# Designing a helical binder for a mixed aromatic and charged surface

How can a small protein cover exposed hydrophobic side chains while also satisfying the charges around them? That is the problem posed by this site on an RNA polymerase alpha subunit C-terminal domain-containing protein from Desulfitobacterium metallireducens, where aromatic rings lie among lysines, arginine and polar groups. The structures and binding effects described here may be plausible, but all are computed and none is measured.

Target sequence: MGLVEEDNEWEESCSMVIEGKATRFICDLCQKEYSTREAAEKCQEWCQRFVDSPNLTNLKLSPRVFNALYRAKIYTVSDLKKHSEEELLVIEGFGRKSVLEVREKLKQYEEVL

Starting binder, 81 residues: QLSEEERRKELIKELQKELEIAKELREILGNDEDVDFQVDIMEETFEDFVENKDSNEVLEDYLYLVPFIVNRMLQRVLARQ

Predicted complex (target, then binder):
Amino acid sequence: MGLVEEDNEWEESCSMVIEGKATRFICDLCQKEYSTREAAEKCQEWCQRFVDSPNLTNLKLSPRVFNALYRAKIYTVSDLKKHSEEELLVIEGFGRKSVLEVREKLKQYEEVL
Amino acid sequence: QLSEEERRKELIKELQKELEIAKELREILGNDEDVDFQVDIMEETFEDFVENKDSNEVLEDYLYLVPFIVNRMLQRVLARQ
């Protein structure tokens, strides 16, 4: 008396519709989703910079000054403080008025704590 | 692989989406001068980058900042509930 296998696995749908899940990678610091791990890791590196030092919107800079700093790859208060005022003067679109604005806004930001 | 022009359109579209979310969160957070100023600066900065035809690299770098700020605003909204 042998074993009897009765299995109704032939009830599987013949449909070509398959429920799939796309793998998503998430930056845990801003919750943005990416299709690749590398993109999410790059986003996390950026977000970590903003965790480690206040981003420049905290200084309430004029859009012109903000944009000139961004084009020069100055993204955070820490980045900004690494530059002397003489070094800032060589930034394209940055003159004495822009340097004075930065000086005043940094002073105001630090006074508020 | 997208052309540089197609990539620029996608970057602009994504930034516009994030800024719209920021404006909605500003409405929910109410009269907060710091939030109002931050959202205004982000929008004015974006418009200037687009008008000055700044590179896709600049827009990409900016696309890392805006979602970070939006997430912080969202967390403040959720904490009020």

The binder's second helix runs along the target's Thr57, Lys60, Pro63 and Asn67, while its third meets target residues including Cys30, Trp46, Phe50 and Tyr70. Every mutation is in the binder. Each mutant is built on the current lead, initially the starting design, and compared with it.

## Asp54Thr and Tyr62Arg

The binder with Asp54Thr and Tyr62Arg is predicted to underperform the current lead badly. No reliable pose emerges. In the lead, Asp54 forms a salt bridge with target Arg71, and Tyr62 rests against target Tyr70. Removing an acid and adding a base near a positive patch could both hurt.

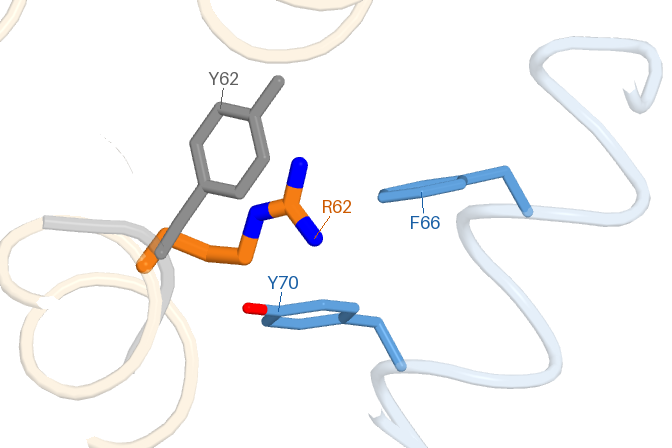
Tyr62Arg, overlaid on the earlier pose near target Phe66 and Tyr70, with the old side chain gray, the new orange and target residues blue. Each close-up shows one of several predicted models, with close polar atoms joined by dashes; the description keeps to bonds found in a majority of the models.

## Ile41Tyr, Glu44Trp and Phe49Asn

In the Ile41Tyr, Glu44Trp, Phe49Asn mutant, modelled binding is much weaker, and the placement is uncertain. The original Ile41 and Glu44 flank target Pro63, where large rings may not fit. Asparagine also offers little to replace Phe49's packing on target Asn67 and Tyr70.

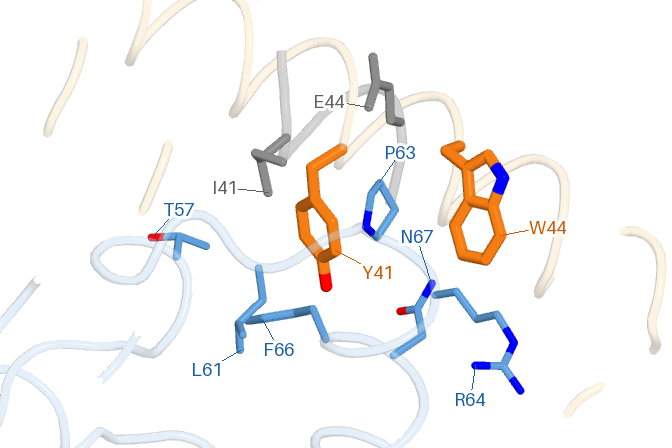
Ile41Tyr and Glu44Trp near target Thr57, Pro63, Arg64 and Phe66.

## Tyr64His and Phe68Ile

With Tyr64His and Phe68Ile, predicted binding comes out far weaker, without a trustworthy complex. Tyr64 normally covers target Lys42, Cys43 and Trp46, and Phe68 covers target Cys47, Phe50 and Val51. Shrinking both probably leaves this largely hydrophobic face poorly filled.

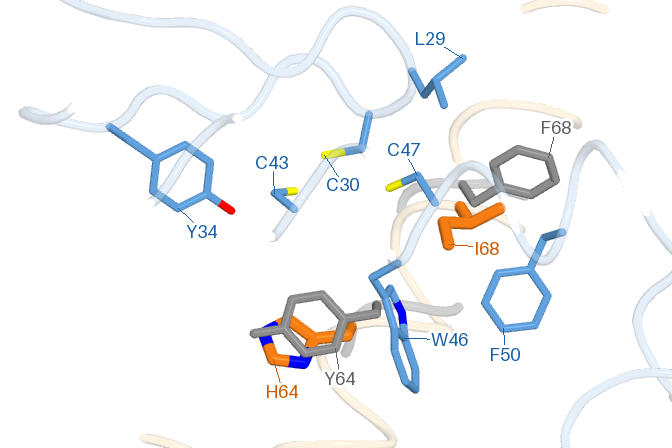
Tyr64His and Phe68Ile near target Cys43, Trp46, Cys47 and Phe50.

## Thr45Ser, Asn52Gly and Asn71His

The binder with Thr45Ser, Asn52Gly and Asn71His is expected to fall far short of the lead. Ser45 keeps threonine's hydrogen bond to target Asn67 but not its packing, and Gly52 gives up a marginal contact with target Arg71. His71 only grazes target Cys30, losing asparagine's hydrogen bond to the target's Leu29 backbone. The blame cannot be divided among them.

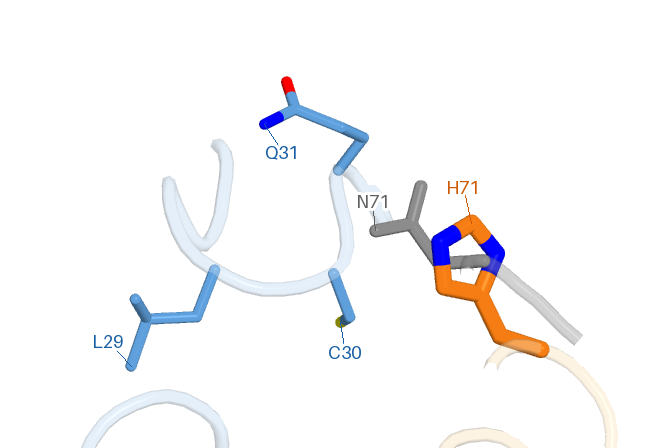
Asn71His beside target Leu29, Cys30 and Gln31.

## Thr45Leu and Phe68Trp

In the Thr45Leu, Phe68Trp mutant, the computed interaction is much weaker. Leucine has no hydroxyl to bond with target Asn67 and hardly reaches it. Trp68 stays on target Cys47 and Phe50 but trades Val51 for Asn55, suggesting that the larger ring sits differently.

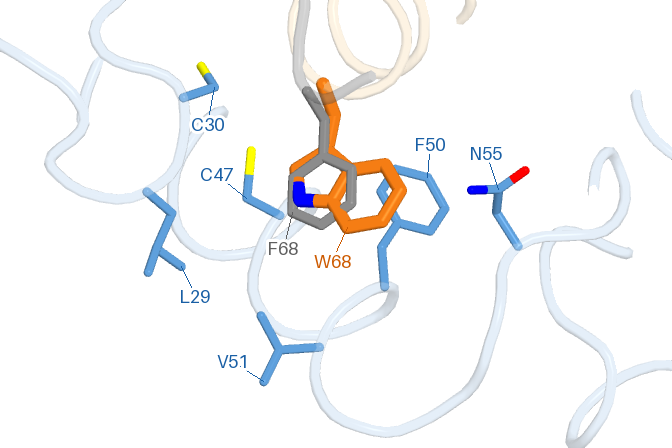
Phe68Trp among target Cys47, Phe50, Val51 and Asn55.

## Phe37Gln, Ile41Phe and Phe49Thr

With Phe37Gln, Ile41Phe and Phe49Thr, modelled binding drops steeply, and no dependable pose is found. The mutant removes the rings that lie against target Lys60 and Tyr70. It also puts one beside target Pro63, where crowding is again plausible.

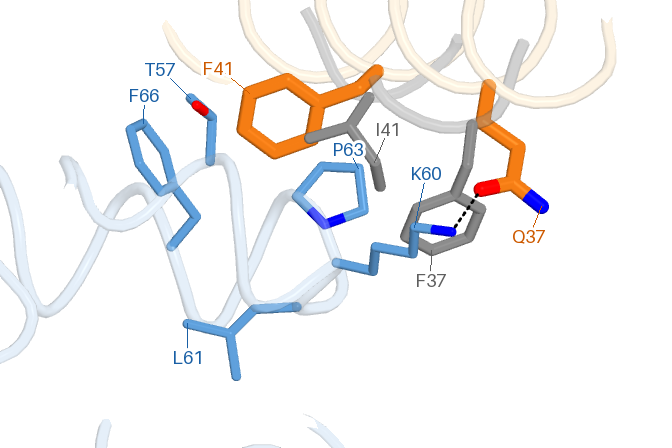
Phe37Gln and Ile41Phe near target Thr57, Lys60, Pro63 and Phe66.

## Ile41Asn, Asp54Trp and Tyr62Trp

The binder with Ile41Asn, Asp54Trp and Tyr62Trp is predicted to underperform the lead. Its pose shifts: Asn41 leaves target Thr57 and reaches target Phe66 and Asn67, while Trp62 stays on target Tyr70. Trp54 spreads across target Asn67, Tyr70 and Arg71 but cannot form a salt bridge. The added packing apparently fails to repay the lost polar contacts.

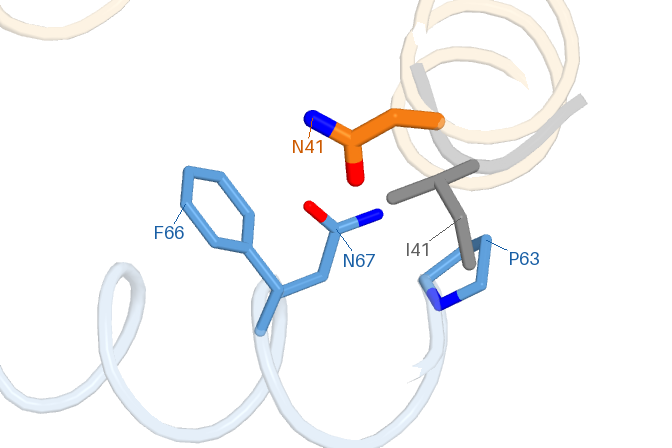
Ile41Asn near target Pro63, Phe66 and Asn67, with the old binder overlaid on the new pose.

## Pro67Ile and Asn71Tyr

In the Pro67Ile, Asn71Tyr mutant, predicted binding is much stronger, making this the current lead. Ile67 keeps proline's contact with target Lys32 and adds Cys30. Tyr71 exchanges the hydrogen bond to the target backbone for packing across its Leu29, Cys30 and Gln31. Broader burial may explain the gain, and removing proline may also steady the helix.

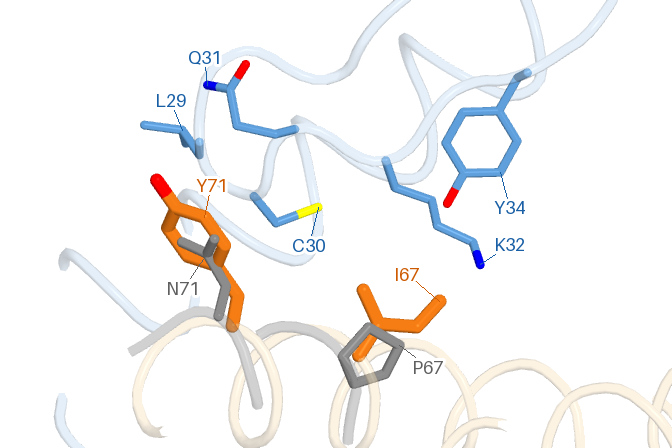
Pro67Ile and Asn71Tyr against target Leu29, Cys30, Gln31 and Lys32.

## Ile41Leu, Phe68Leu and Tyr71Met

With Ile41Leu, Phe68Leu and Tyr71Met, computed binding comes out weaker than for the lead. Leu41 preserves isoleucine's contacts, but Leu68 misses target Val51, and Met71 slides from target Leu29 toward Lys32. Hydrophobicity alone seems insufficient without the right shape.

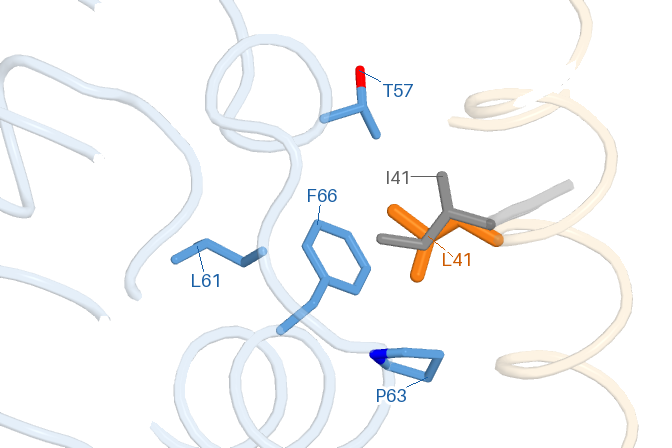
Ile41Leu near target Thr57, Leu61, Pro63 and Phe66.

## Phe49Ser, Glu60Pro and Tyr64Arg

The binder with Phe49Ser, Glu60Pro and Tyr64Arg is expected to trail the lead by a wide margin. Ser49 loses the ring's packing on target Tyr70 and Arg71. Pro60 abolishes a salt bridge with target Lys42 and may distort the helix. Of tyrosine's partners on the target, Arg64 retains only Trp46.

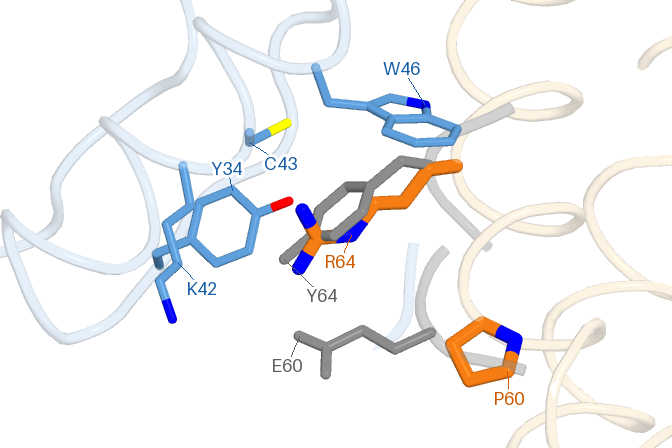
Glu60Pro and Tyr64Arg near target Tyr34, Lys42, Cys43 and Trp46.

## Phe68His and Tyr71Phe

In the Phe68His, Tyr71Phe mutant, the modelled association is weaker. His68 loses target Val51, and Phe71 loses target Gln31. Both remain aromatic, but their shorter reach may leave the edges of these patches uncovered.

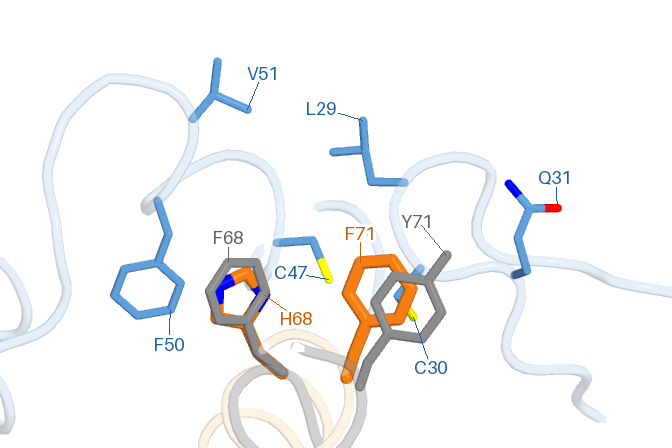
Phe68His and Tyr71Phe near target Cys30, Gln31, Phe50 and Val51.

## Asp34Glu, Asp54Ser and Tyr64His

With Asp34Glu, Asp54Ser and Tyr64His, predicted binding comes out weaker. Glu34 keeps the charge yet loses the salt bridge to target Lys60, so length seems to matter. Ser54 gives up the bridge to target Arg71, and His64 holds target Cys43 and Trp46 but not Lys42.

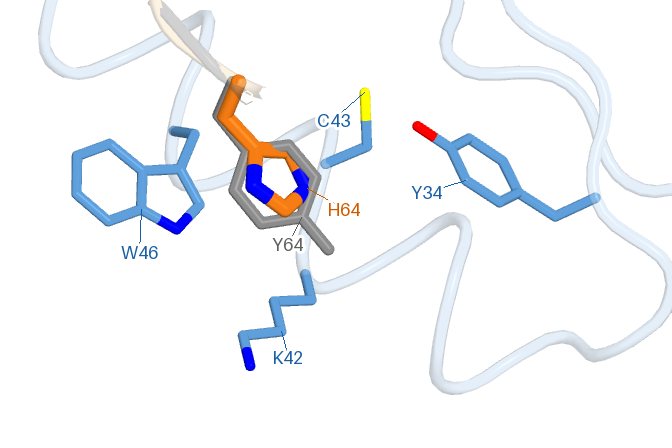
Tyr64His beside target Tyr34, Lys42, Cys43 and Trp46.

## Ile41Val, Thr45Ser and Asp61Ala

The binder with Ile41Val, Thr45Ser and Asp61Ala is predicted to outbind the lead, and replaces it. Val41 keeps only target Pro63, and Ser45 still hydrogen bonds to target Asn67. Ala61 surrenders aspartate's polar contacts, including a salt bridge to target Lys73, and nestles among target Trp46, Tyr70 and Tyr75. Avoiding a partly buried charge may help.

Binder Tyr62 and Leu65 now reach target Phe66, perhaps because smaller side chains allow a closer fit. Thr45Ser also appeared in a poor mutant, so its own effect is unresolved.

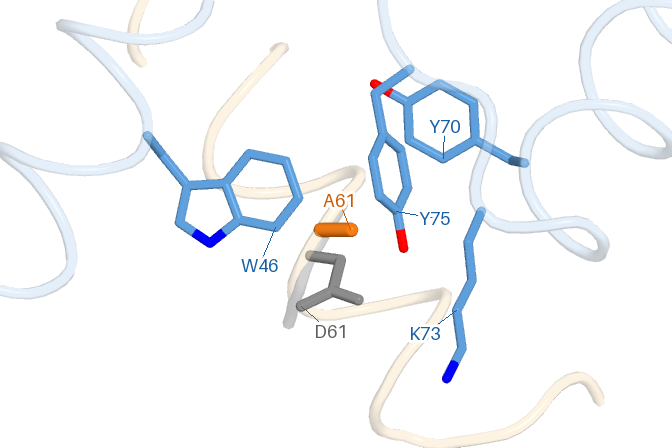
Asp61Ala among target Trp46, Tyr70, Lys73 and Tyr75.

## Phe37Met and Ala61Tyr

In the Phe37Met, Ala61Tyr mutant, computed binding is weaker than in the lead. Met37 still lies on target Lys60. Tyr61 keeps target Trp46 and Tyr75 but swaps packing on Tyr70 for a backbone hydrogen bond, while binder Val41 loses target Pro63. These modest changes do not clearly explain the decline.

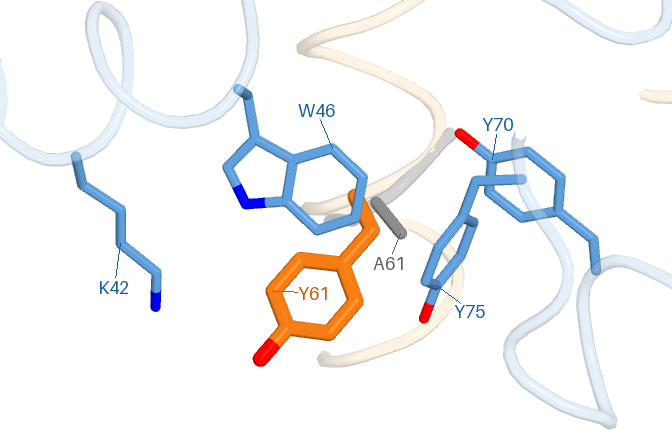
Ala61Tyr near target Lys42, Trp46, Tyr70 and Tyr75.

## Phe37Tyr and Tyr62Leu

With Phe37Tyr and Tyr62Leu, predicted binding comes out stronger, and the mutant becomes the lead. Tyr37 extends from target Lys60 to Thr57 and Leu61, and hydrogen bonds to that leucine's backbone, presumably through its new hydroxyl. Leu62 only brushes target Phe66 and Tyr70, where tyrosine packed. Tyr37 is thus the likelier contributor, though it is not tested alone.

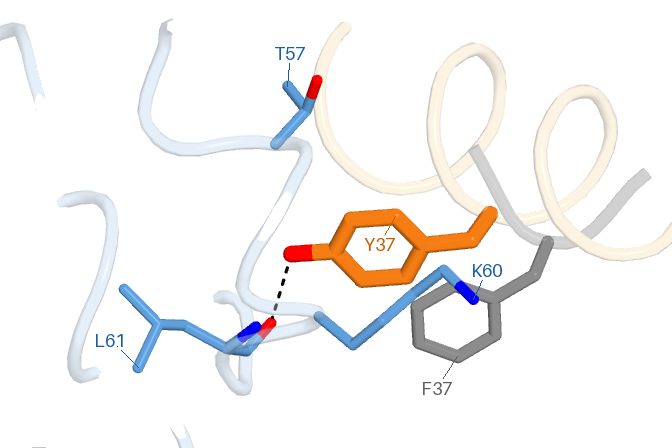
Phe37Tyr against target Thr57, Lys60 and Leu61.

## Tyr37Ile and Glu60Ala

The binder with Tyr37Ile and Glu60Ala is expected to underperform the lead severely, with no convincing pose. Isoleucine cannot supply tyrosine's hydrogen bond to target Leu61, and alanine cannot pair with target Lys42. Either loss could matter.

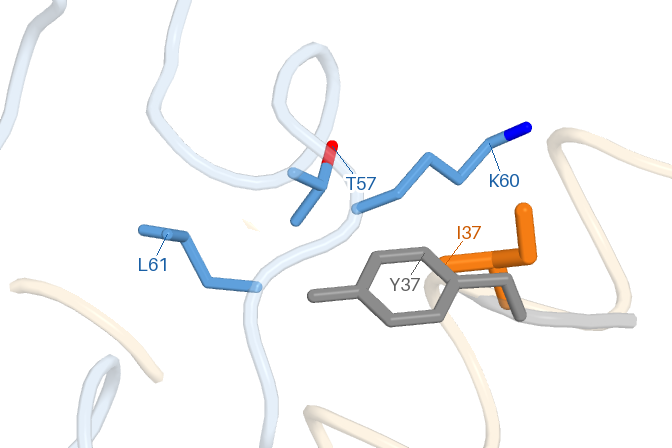
Tyr37Ile, overlaid on the earlier pose near target Thr57, Lys60 and Leu61.

## What the predictions favor

The best design carries Phe37Tyr, Ile41Val, Thr45Ser, Asp61Ala, Tyr62Leu, Pro67Ile and Asn71Tyr. It is predicted to bind far better than the starting design, with a confidently modelled interface.

Final sequence: QLSEEERRKELIKELQKELEIAKELREILGNDEDVDYQVDVMEESFEDFVENKDSNEVLEALLYLVIFIVYRMLQRVLARQ

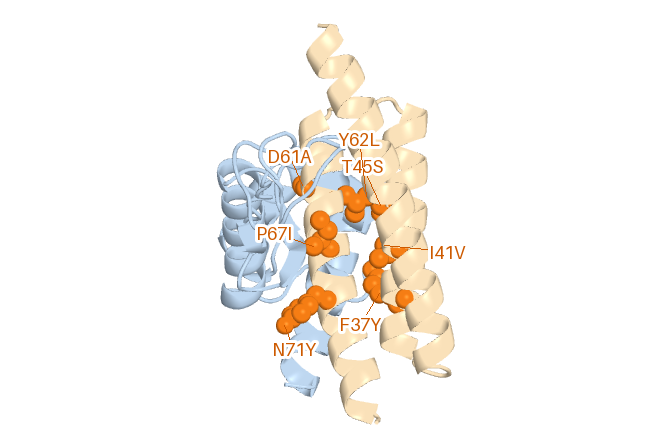
The final complex, with the target pale blue, the binder pale orange and side chains that differ from the start as orange spheres.

Because mutations always come in groups, preferences at individual positions remain inferences. The predictions favor aromatic anchors on the binder: Tyr37 by target Lys60 and Leu61, Phe49 on target Tyr70, Tyr64 on target Trp46, Phe68 on target Phe50 and Val51, and Tyr71 on target Cys30 and Gln31. Binder Ile67 and Leu65 add aliphatic packing.

Between the anchors, compact binder residues fare best: Val41 by target Pro63, Ala61 among the target's rings, and a small hydroxyl side chain at 45 for target Asn67. Around the rim, binder Asp34, Asp54 and Glu60 pair with target Lys60, Arg71 and Lys42, respectively.

The models argue against rings at binder position 41, small polar residues at 49, replacing Tyr64 or Phe68, and removing the acids that meet the target's positive rim.